# Mutating a minibinder against a STAS-like domain-containing protein

The target is a STAS-like domain-containing protein from Paenibacillus.

Target sequence: MEIKIQNIVGDNCITREDGQKVYELIFPLLQRKDVVTLDFNNIGVFTSPFLNSAIGPLFKDFSREELREQLLFVNINSVGKSLMKIVIENSSRYYSDEKFRKVHDDILSENEDDGEEN

Starting binder: GPEIVKIKFEVEDGDSFYMIEVKLKNGDFVDMAIPSDEKTYSDENKEEALKIAEKIVKLLEKQ

Predicted starting complex, target first:
Amino acid sequence: MEIKIQNIVGDNCITREDGQKVYELIFPLLQRKDVVTLDFNNIGVFTSPFLNSAIGPLFKDFSREELREQLLFVNINSVGKSLMKIVIENSSRYYSDEKFRKVHDDILSENEDDGEEN
Amino acid sequence: GPEIVKIKFEVEDGDSFYMIEVKLKNGDFVDMAIPSDEKTYSDENKEEALKIAEKIVKLLEKQ
Repeated sequence: MEIKIQNIVGDNCITREDGQKVYELIFPLLQRKDVVTLDFNNIGVFTSPFLNSAIGPLFKDFSREELREQLLFVNINSVGKSLMKIVIENSSRYYSDEKFRKVHDDILSENEDDGEEN
Repeated sequence: GPEIVKIKFEVEDGDSFYMIEVKLKNGDFVDMAIPSDEKTYSDENKEEALKIAEKIVKLLEKQ
């Protein structure tokens, strides 16, 4: 399924609210195992609030591999790619560290609860 | 003007842009990638990017 970002947010990807609109459109599609293509043609400015709201929370519910296979980006210029890469790395690390820490805590908490994760 | 934390001119794959980090009034840090029509850094295109960043900050802080 192809989603043209310009039709949702206009010429620039700026606000958390616009990011949330994108997230709410794509989450149920990804949950159904659909392949979703985001078309960033004609987008100029990108911001971290937009990308953190649109893409970041997906890493809570989907693995990096699932998103790499199901969530595709087309027509994104180097401007957007640079910021998207940072947001994806930060979000993937944040939710992976949380999931990794939670799994470790669950295993360790059946024996001990004082452990700190790394 | 906005509180500029970091600004860097970048060129990648023939695209040129400013990566700008600002601190909002509420203390949040925001990164912005603002395209530049020029392929090289200049004081003039830096000032253009900073004006665009200021408009973006006003928009983010308005609501």

Every structure here, and every gain, loss or tie, is computed rather than measured.

## Round 1: I56V

Q: True or false: relative to the starting binder, I56V is predicted to favor binding.

A: True. Position 56 lies in the binder's helix and touches target Ile14 as either isoleucine or valine. Elsewhere, binder Met32 gains contact with target Thr47, while binder Leu59 leaves target Thr15. Trimming a methyl group may let the surfaces settle together more comfortably. This design becomes the parent, the best so far, on which further mutations are made.

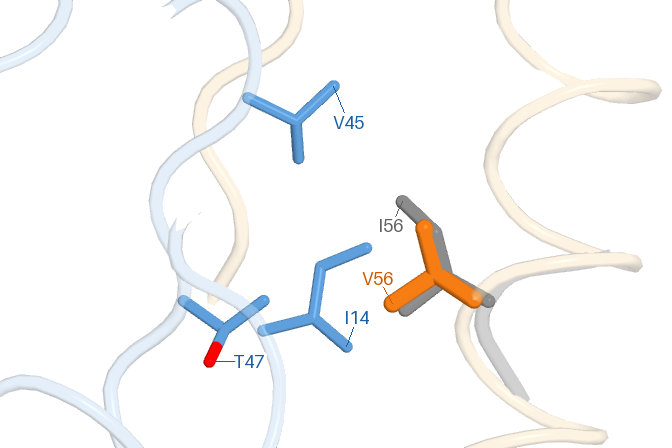
I56V beside target Ile14, Val45 and Thr47, with the old side chain gray, the new one orange and target residues blue. In every panel, a dashed line is a polar contact in that particular model; the description keeps to bonds found in a majority of the models.

## Round 2: F17L and V56I

Q: True or false: compared with the parent, F17L with V56I changes predicted binding very little.

A: False; predicted binding deteriorates sharply. On the binder's second strand, Phe17 covers target Ser78, Val79 and Ser82, whereas leucine reaches only Val79. Binder Ile56 keeps target Ile14 and adds Val45, but undoes the previous mutation. Losing the broad aromatic ring probably compounds the cost of that reversal, though F17L is not tested alone. The parent stays.

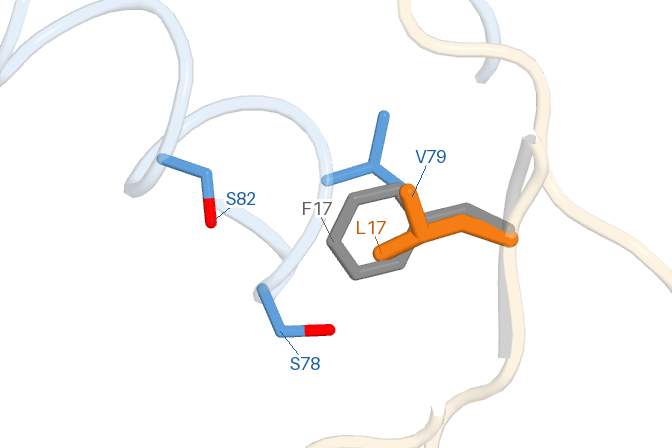
F17L with target Ser78, Val79 and Ser82.

## Round 3: F17M and L60F

Q: Would ordering F17M with L60F give me a better predicted binder than I have now?

A: No, a far worse one in the prediction. Binder Met17 touches target Asn77 and Val79, giving up Ser78 and Ser82. In the helix, binder Phe60 retains leucine's contacts with target Ile14 and Pro49 and adds Arg16, but neighboring Leu59 loses its hold on target Ile14. The missing ring at 17, crowding at 60, or both could be responsible. Neither mutation is kept.

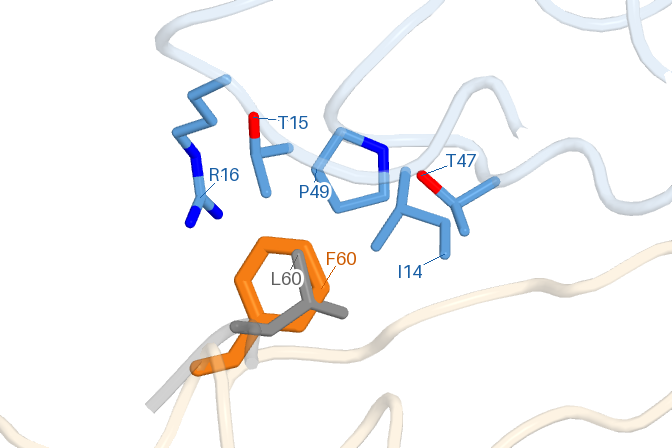
L60F with target Ile14, Thr15, Arg16, Thr47 and Pro49.

## Round 4: D31L and M32I

Q: True or false: relative to the parent, D31L with M32I is expected to favor binding.

A: False; predicted binding is essentially unaffected. Both sit on the binder's third strand. Leu31 preserves aspartate's backbone hydrogen bonding to target Ser48 and adds nonpolar contact with target Leu83 and Ile86. Binder Ile32 touches target Thr47, as methionine does. Meanwhile, binder Glu12 and Asp15 lose part of their hydrogen bonding to target Ser78, which may offset any gain. The parent is retained.

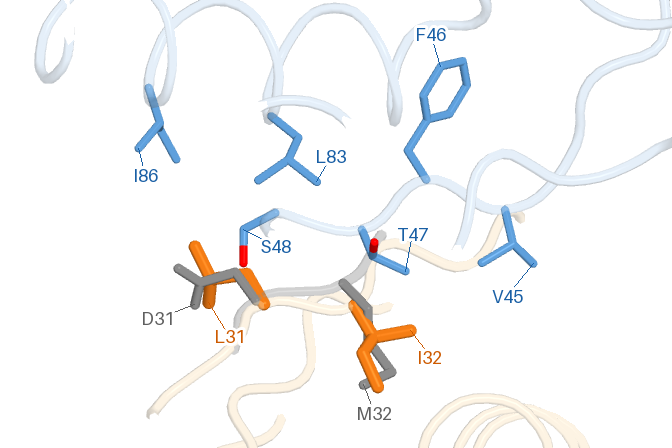
D31L and M32I with target Val45, Phe46, Thr47, Ser48, Leu83 and Ile86.

## Round 5: A33G

Q: True or false: compared with the parent, A33G makes little difference to modelled binding.

A: False; modelled binding improves. On the binder's third strand, Ala33 hydrogen-bonds backbone to backbone with target Phe46 and touches target Val79. Glycine keeps the bond and loses the Val79 contact. No new contact explains the gain, though removing the methyl group may ease the strand's fit. Gly33 joins Val56 in the parent.

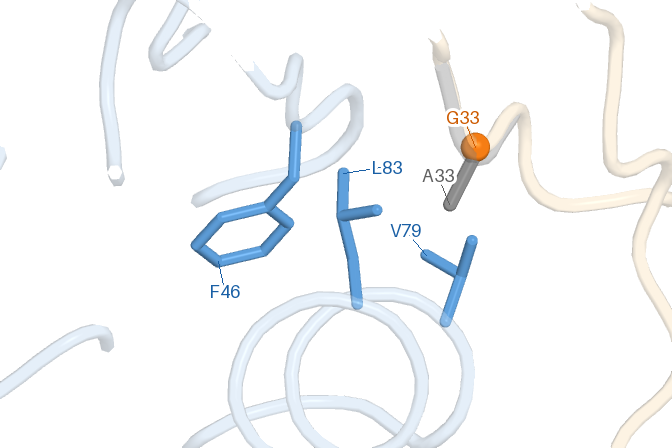
A33G with target Phe46, Val79 and Leu83.

## Round 6: V30A

Q: If I order V30A, should I expect a better binder than the parent?

A: No, the prediction is for an equivalent one. Valine and alanine at this third-strand position both rest against target Pro49, so valine's extra methyl groups appear to contribute little. The parent keeps Val30.

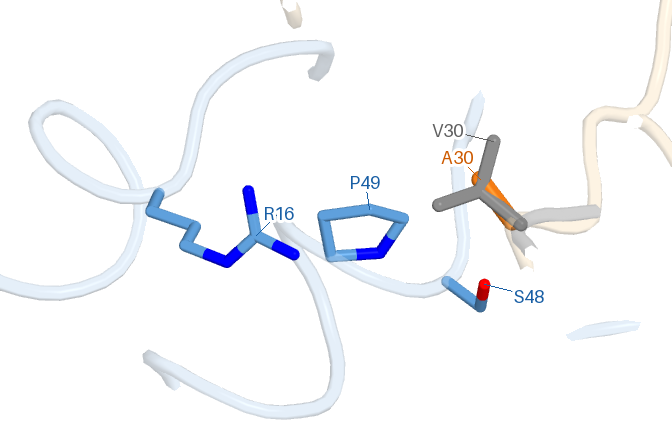
V30A with target Arg16, Ser48 and Pro49.

## Round 7: M32W and Q63D

Q: True or false: relative to the parent, M32W with Q63D is predicted to favor binding.

A: False; the pair is predicted to disfavor it strongly. In the parent, Met32 lies against target Thr47, and Gln63, at the binder's tail, has no stable target contact. The mutant cannot be placed reliably on the target, so its contacts are unknown. Bulky tryptophan might obstruct the strand pairing, but the added negative charge could also matter. Both are dropped.

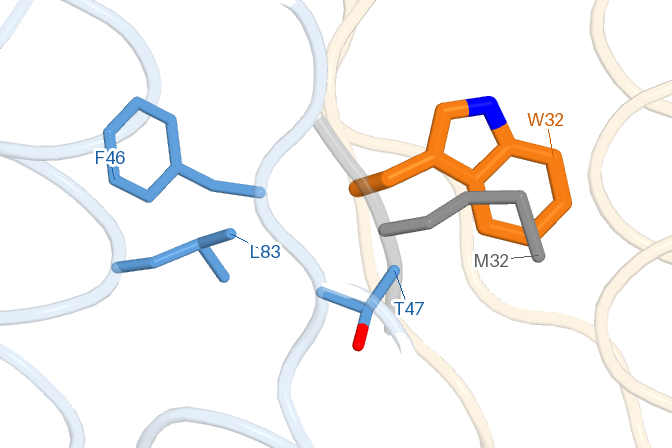
M32W with target Phe46, Thr47 and Leu83.

## Round 8: L60H

Q: True or false: compared with the parent, L60H hardly changes computed binding.

A: False; computed binding weakens. Like leucine, histidine at this helix position touches target Ile14 and Pro49, and it adds a hydrogen bond to the Ile14 backbone. However, binder Leu59 loses contact with that isoleucine, as it does in the design carrying Phe60. This nonpolar patch seems to suit leucine better than a rigid, more polar ring. Leu60 stays.

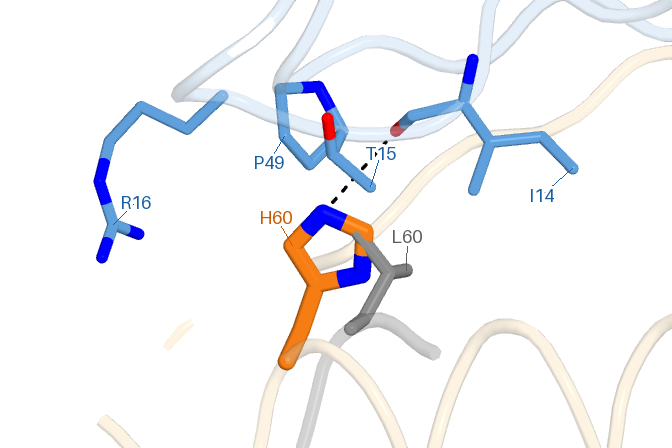
L60H with target Ile14, Thr15, Arg16 and Pro49.

## Round 9: D31L

Q: Would ordering D31L alone give me a better predicted binder than I have now?

A: No, it is predicted to be about as good. Binder Leu31 again keeps the backbone bonding to target Ser48 and reaches target Leu83 and Ile86, while binder Met32 loses target Thr47. Position 31 seems to contribute mainly through its backbone, which aspartate supplies equally well. The parent is unchanged.

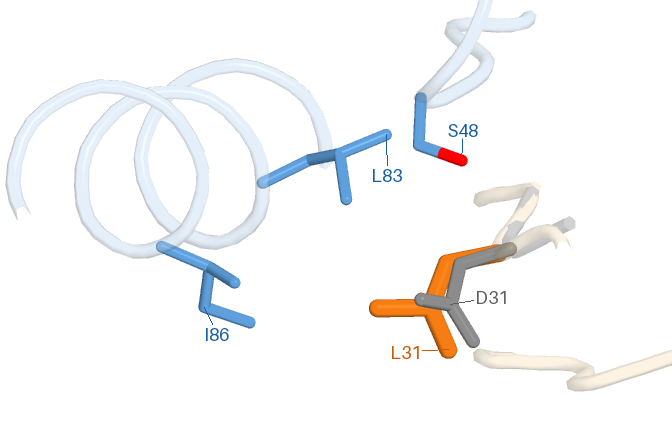
D31L with target Ser48, Leu83 and Ile86.

## Round 10: I52M

Q: True or false: relative to the parent, I52M would favor binding in the prediction.

A: False; predicted binding stays about level. Ile52, in the binder's helix, only grazes target Val45. The longer methionine makes fuller contact, and binder Gln63 now meets target Glu17. These additions may be too peripheral to matter, and Ile52 is retained.

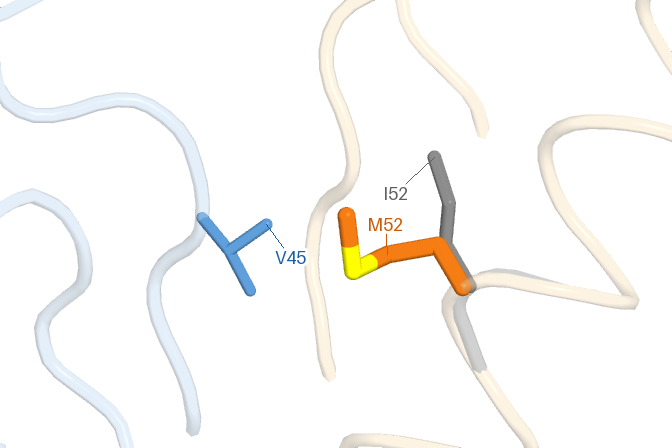
I52M with target Val45.

## Round 11: P35L

Q: True or false: compared with the parent, P35L changes modelled binding very little.

A: False; modelled binding deteriorates. Pro35, on the binder's third strand, nestles against target Gly44, Val45 and Val79. Leucine has the backbone NH that proline lacks, and it forms a backbone hydrogen bond with target Gly44 while trading Val45 for Asn77. Proline's compact, rigid ring is apparently worth more than that bond, and the parent keeps it.

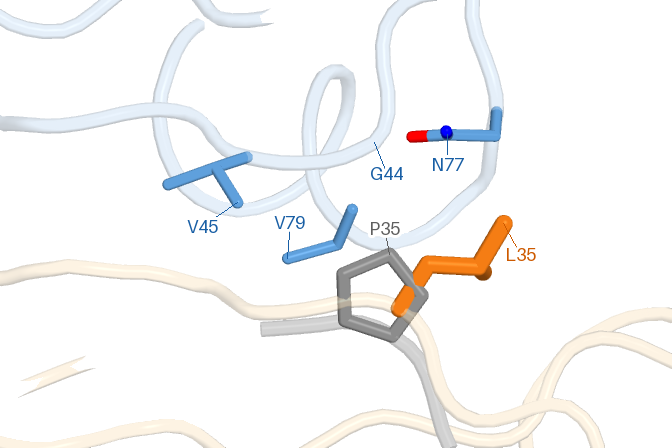
P35L with target Gly44, Val45, Asn77 and Val79.

## Round 12: P35E

Q: If I order P35E, should I expect a better binder than the parent?

A: No, expect a worse one. Glutamate makes the same backbone bond to target Gly44 but loses proline's packing against target Gly44, Val45 and Val79. A charged side chain is a poor match for valines, and since nonpolar leucine also falls short, proline's shape probably matters too. Binder Pro35 remains.

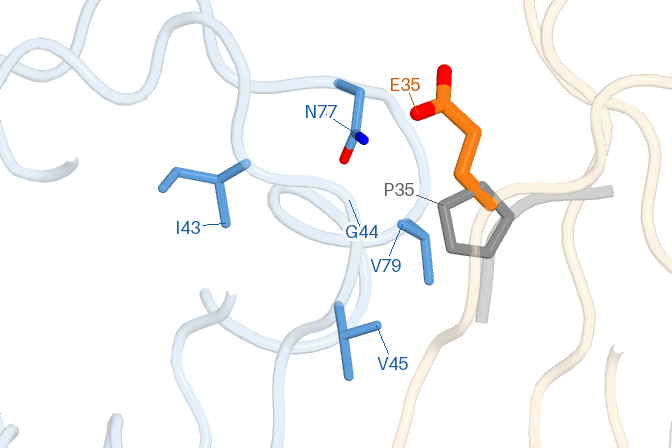
P35E with target Ile43, Gly44, Val45, Asn77 and Val79.

## Round 13: E12T and V30Q

Q: True or false: relative to the parent, E12T with V30Q is predicted to favor binding.

A: False; the pair is predicted to disfavor it. On the binder's first strand, Thr12 keeps the backbone bond to target Ser78 but lacks glutamate's hydrogen bond to target Ser82. Binder Gln30 still touches target Pro49 and adds a hydrogen bond to target Ser48. The cost could come from threonine's shorter reach or from placing a polar amide beside proline. Neither is carried forward.

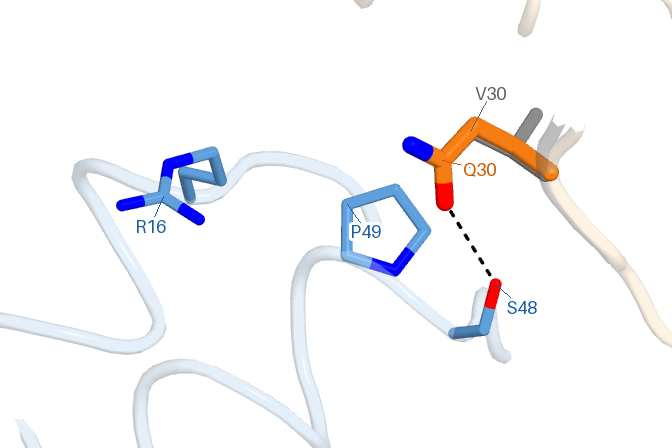
V30Q with target Arg16, Ser48 and Pro49.

## Round 14: M32K and L59V

Q: True or false: compared with the parent, M32K with L59V leaves computed binding nearly unchanged.

A: False; computed binding deteriorates greatly. The parent's Met32 touches target Thr47, and its helix residue Leu59 touches target Ile14. The mutant's placement is too uncertain for contacts to be compared. Burying lysine's charge beside the paired strand is a plausible cause, although shortening residue 59 may contribute. The parent stands.

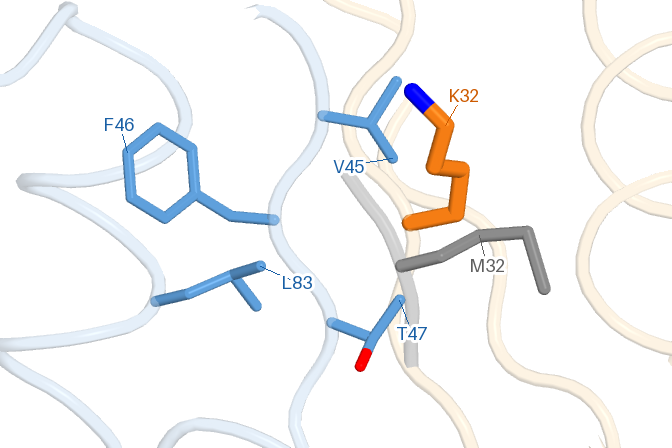
M32K with target Val45, Phe46, Thr47 and Leu83.

## Round 15: D31L and L59I

Q: Would ordering D31L with L59I give me a better predicted binder than I have now?

A: No, a comparable one by prediction. Binder Leu31 once more adds target Leu83 and Ile86 to its backbone bonding with Ser48. Binder Ile59 touches target Ile14 as leucine does, while binder Ile34 loses target Val45. The helix appears to tolerate this conservative swap, and the extra packing at 31 again brings no evident benefit. Neither mutation is adopted.

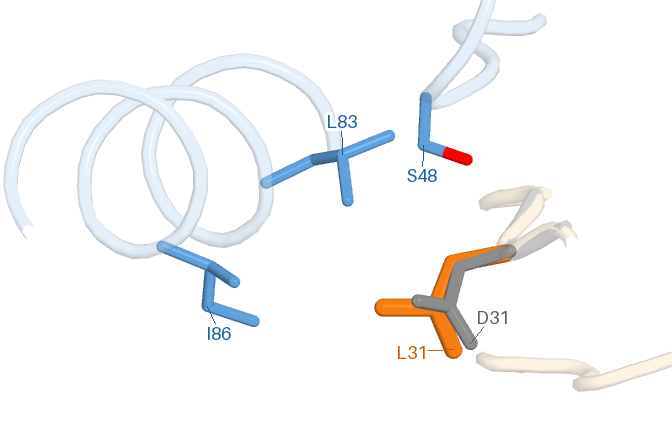
D31L with target Ser48, Leu83 and Ile86.

## Round 16: D15E and M32I

Q: True or false: relative to the parent, D15E with M32I is expected to favor binding.

A: True. On the binder's second strand, Asp15 touches and hydrogen-bonds to target Ser78. Glutamate, a methylene longer, also bonds to that serine's backbone. Binder Ile32 gives up target Thr47 and only brushes Val45 and Phe46, while binder Asp31 gains contact with target Leu83. Glutamate's reach is a plausible explanation, but neither mutation is tested alone, so the gain belongs to the pair. Both are kept.

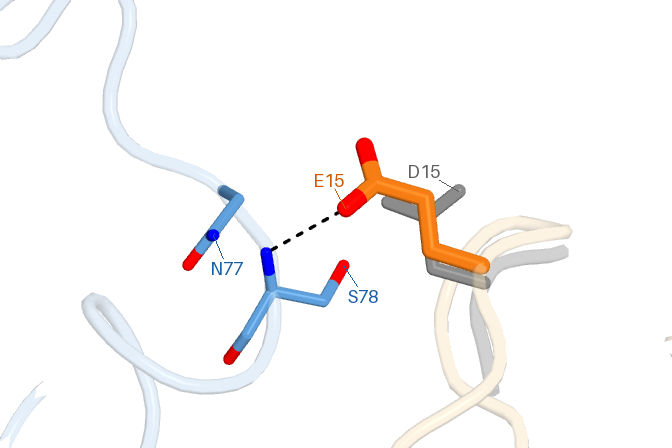
D15E with target Asn77 and Ser78.

## What this target wants from a binder

The best design overall carries D15E, M32I, A33G and I56V. It is predicted to bind far better than the starting binder, with a confidently modelled interface.

Final binder: GPEIVKIKFEVEDGESFYMIEVKLKNGDFVDIGIPSDEKTYSDENKEEALKIAEKVVKLLEKQ

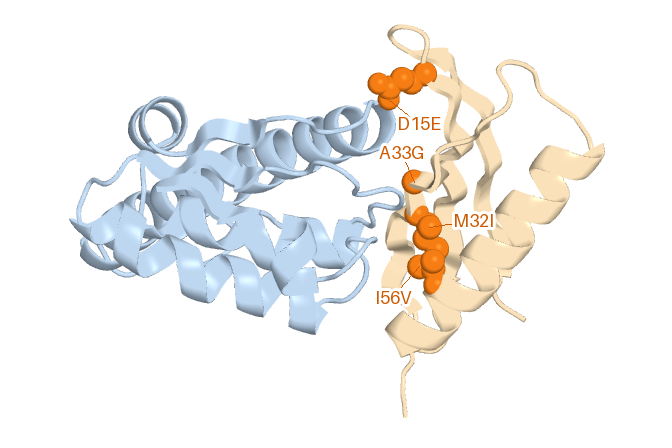
The whole final complex, with the target pale blue, the binder pale orange and side chains that differ from the start as orange spheres.

The predictions favor a binder whose third strand pairs closely with the target backbone, residue 31 with target Ser48 and residue 33 with target Phe46. Along that strand they prefer glycine to alanine at 33, and proline to leucine or glutamate at 35. Position 30 accepts valine or alanine, and 31 accepts aspartate or leucine. Methionine or isoleucine suits 32, while tryptophan and lysine are suspect there, each appearing in a double mutant that fares far worse.

Against target Ile14, the predictions favor aliphatic side chains on the binder's helix: valine at 56, leucine or isoleucine at 59, and leucine rather than a ring at 60. Nearby, binder Asp28 forms a salt bridge with target Arg16, though its importance is untested. Around target Ser78 and Val79, the favored design offers Glu12 and Glu15 for hydrogen bonding and Phe17 for broad packing, with the caveat that these positions change only in double mutants. Binder Met19, also untested, covers target Val79 and Leu83.

Above all, the predictions argue against trading a well-fitting nonpolar side chain for an extra hydrogen bond, and they show that added contact need not improve a design.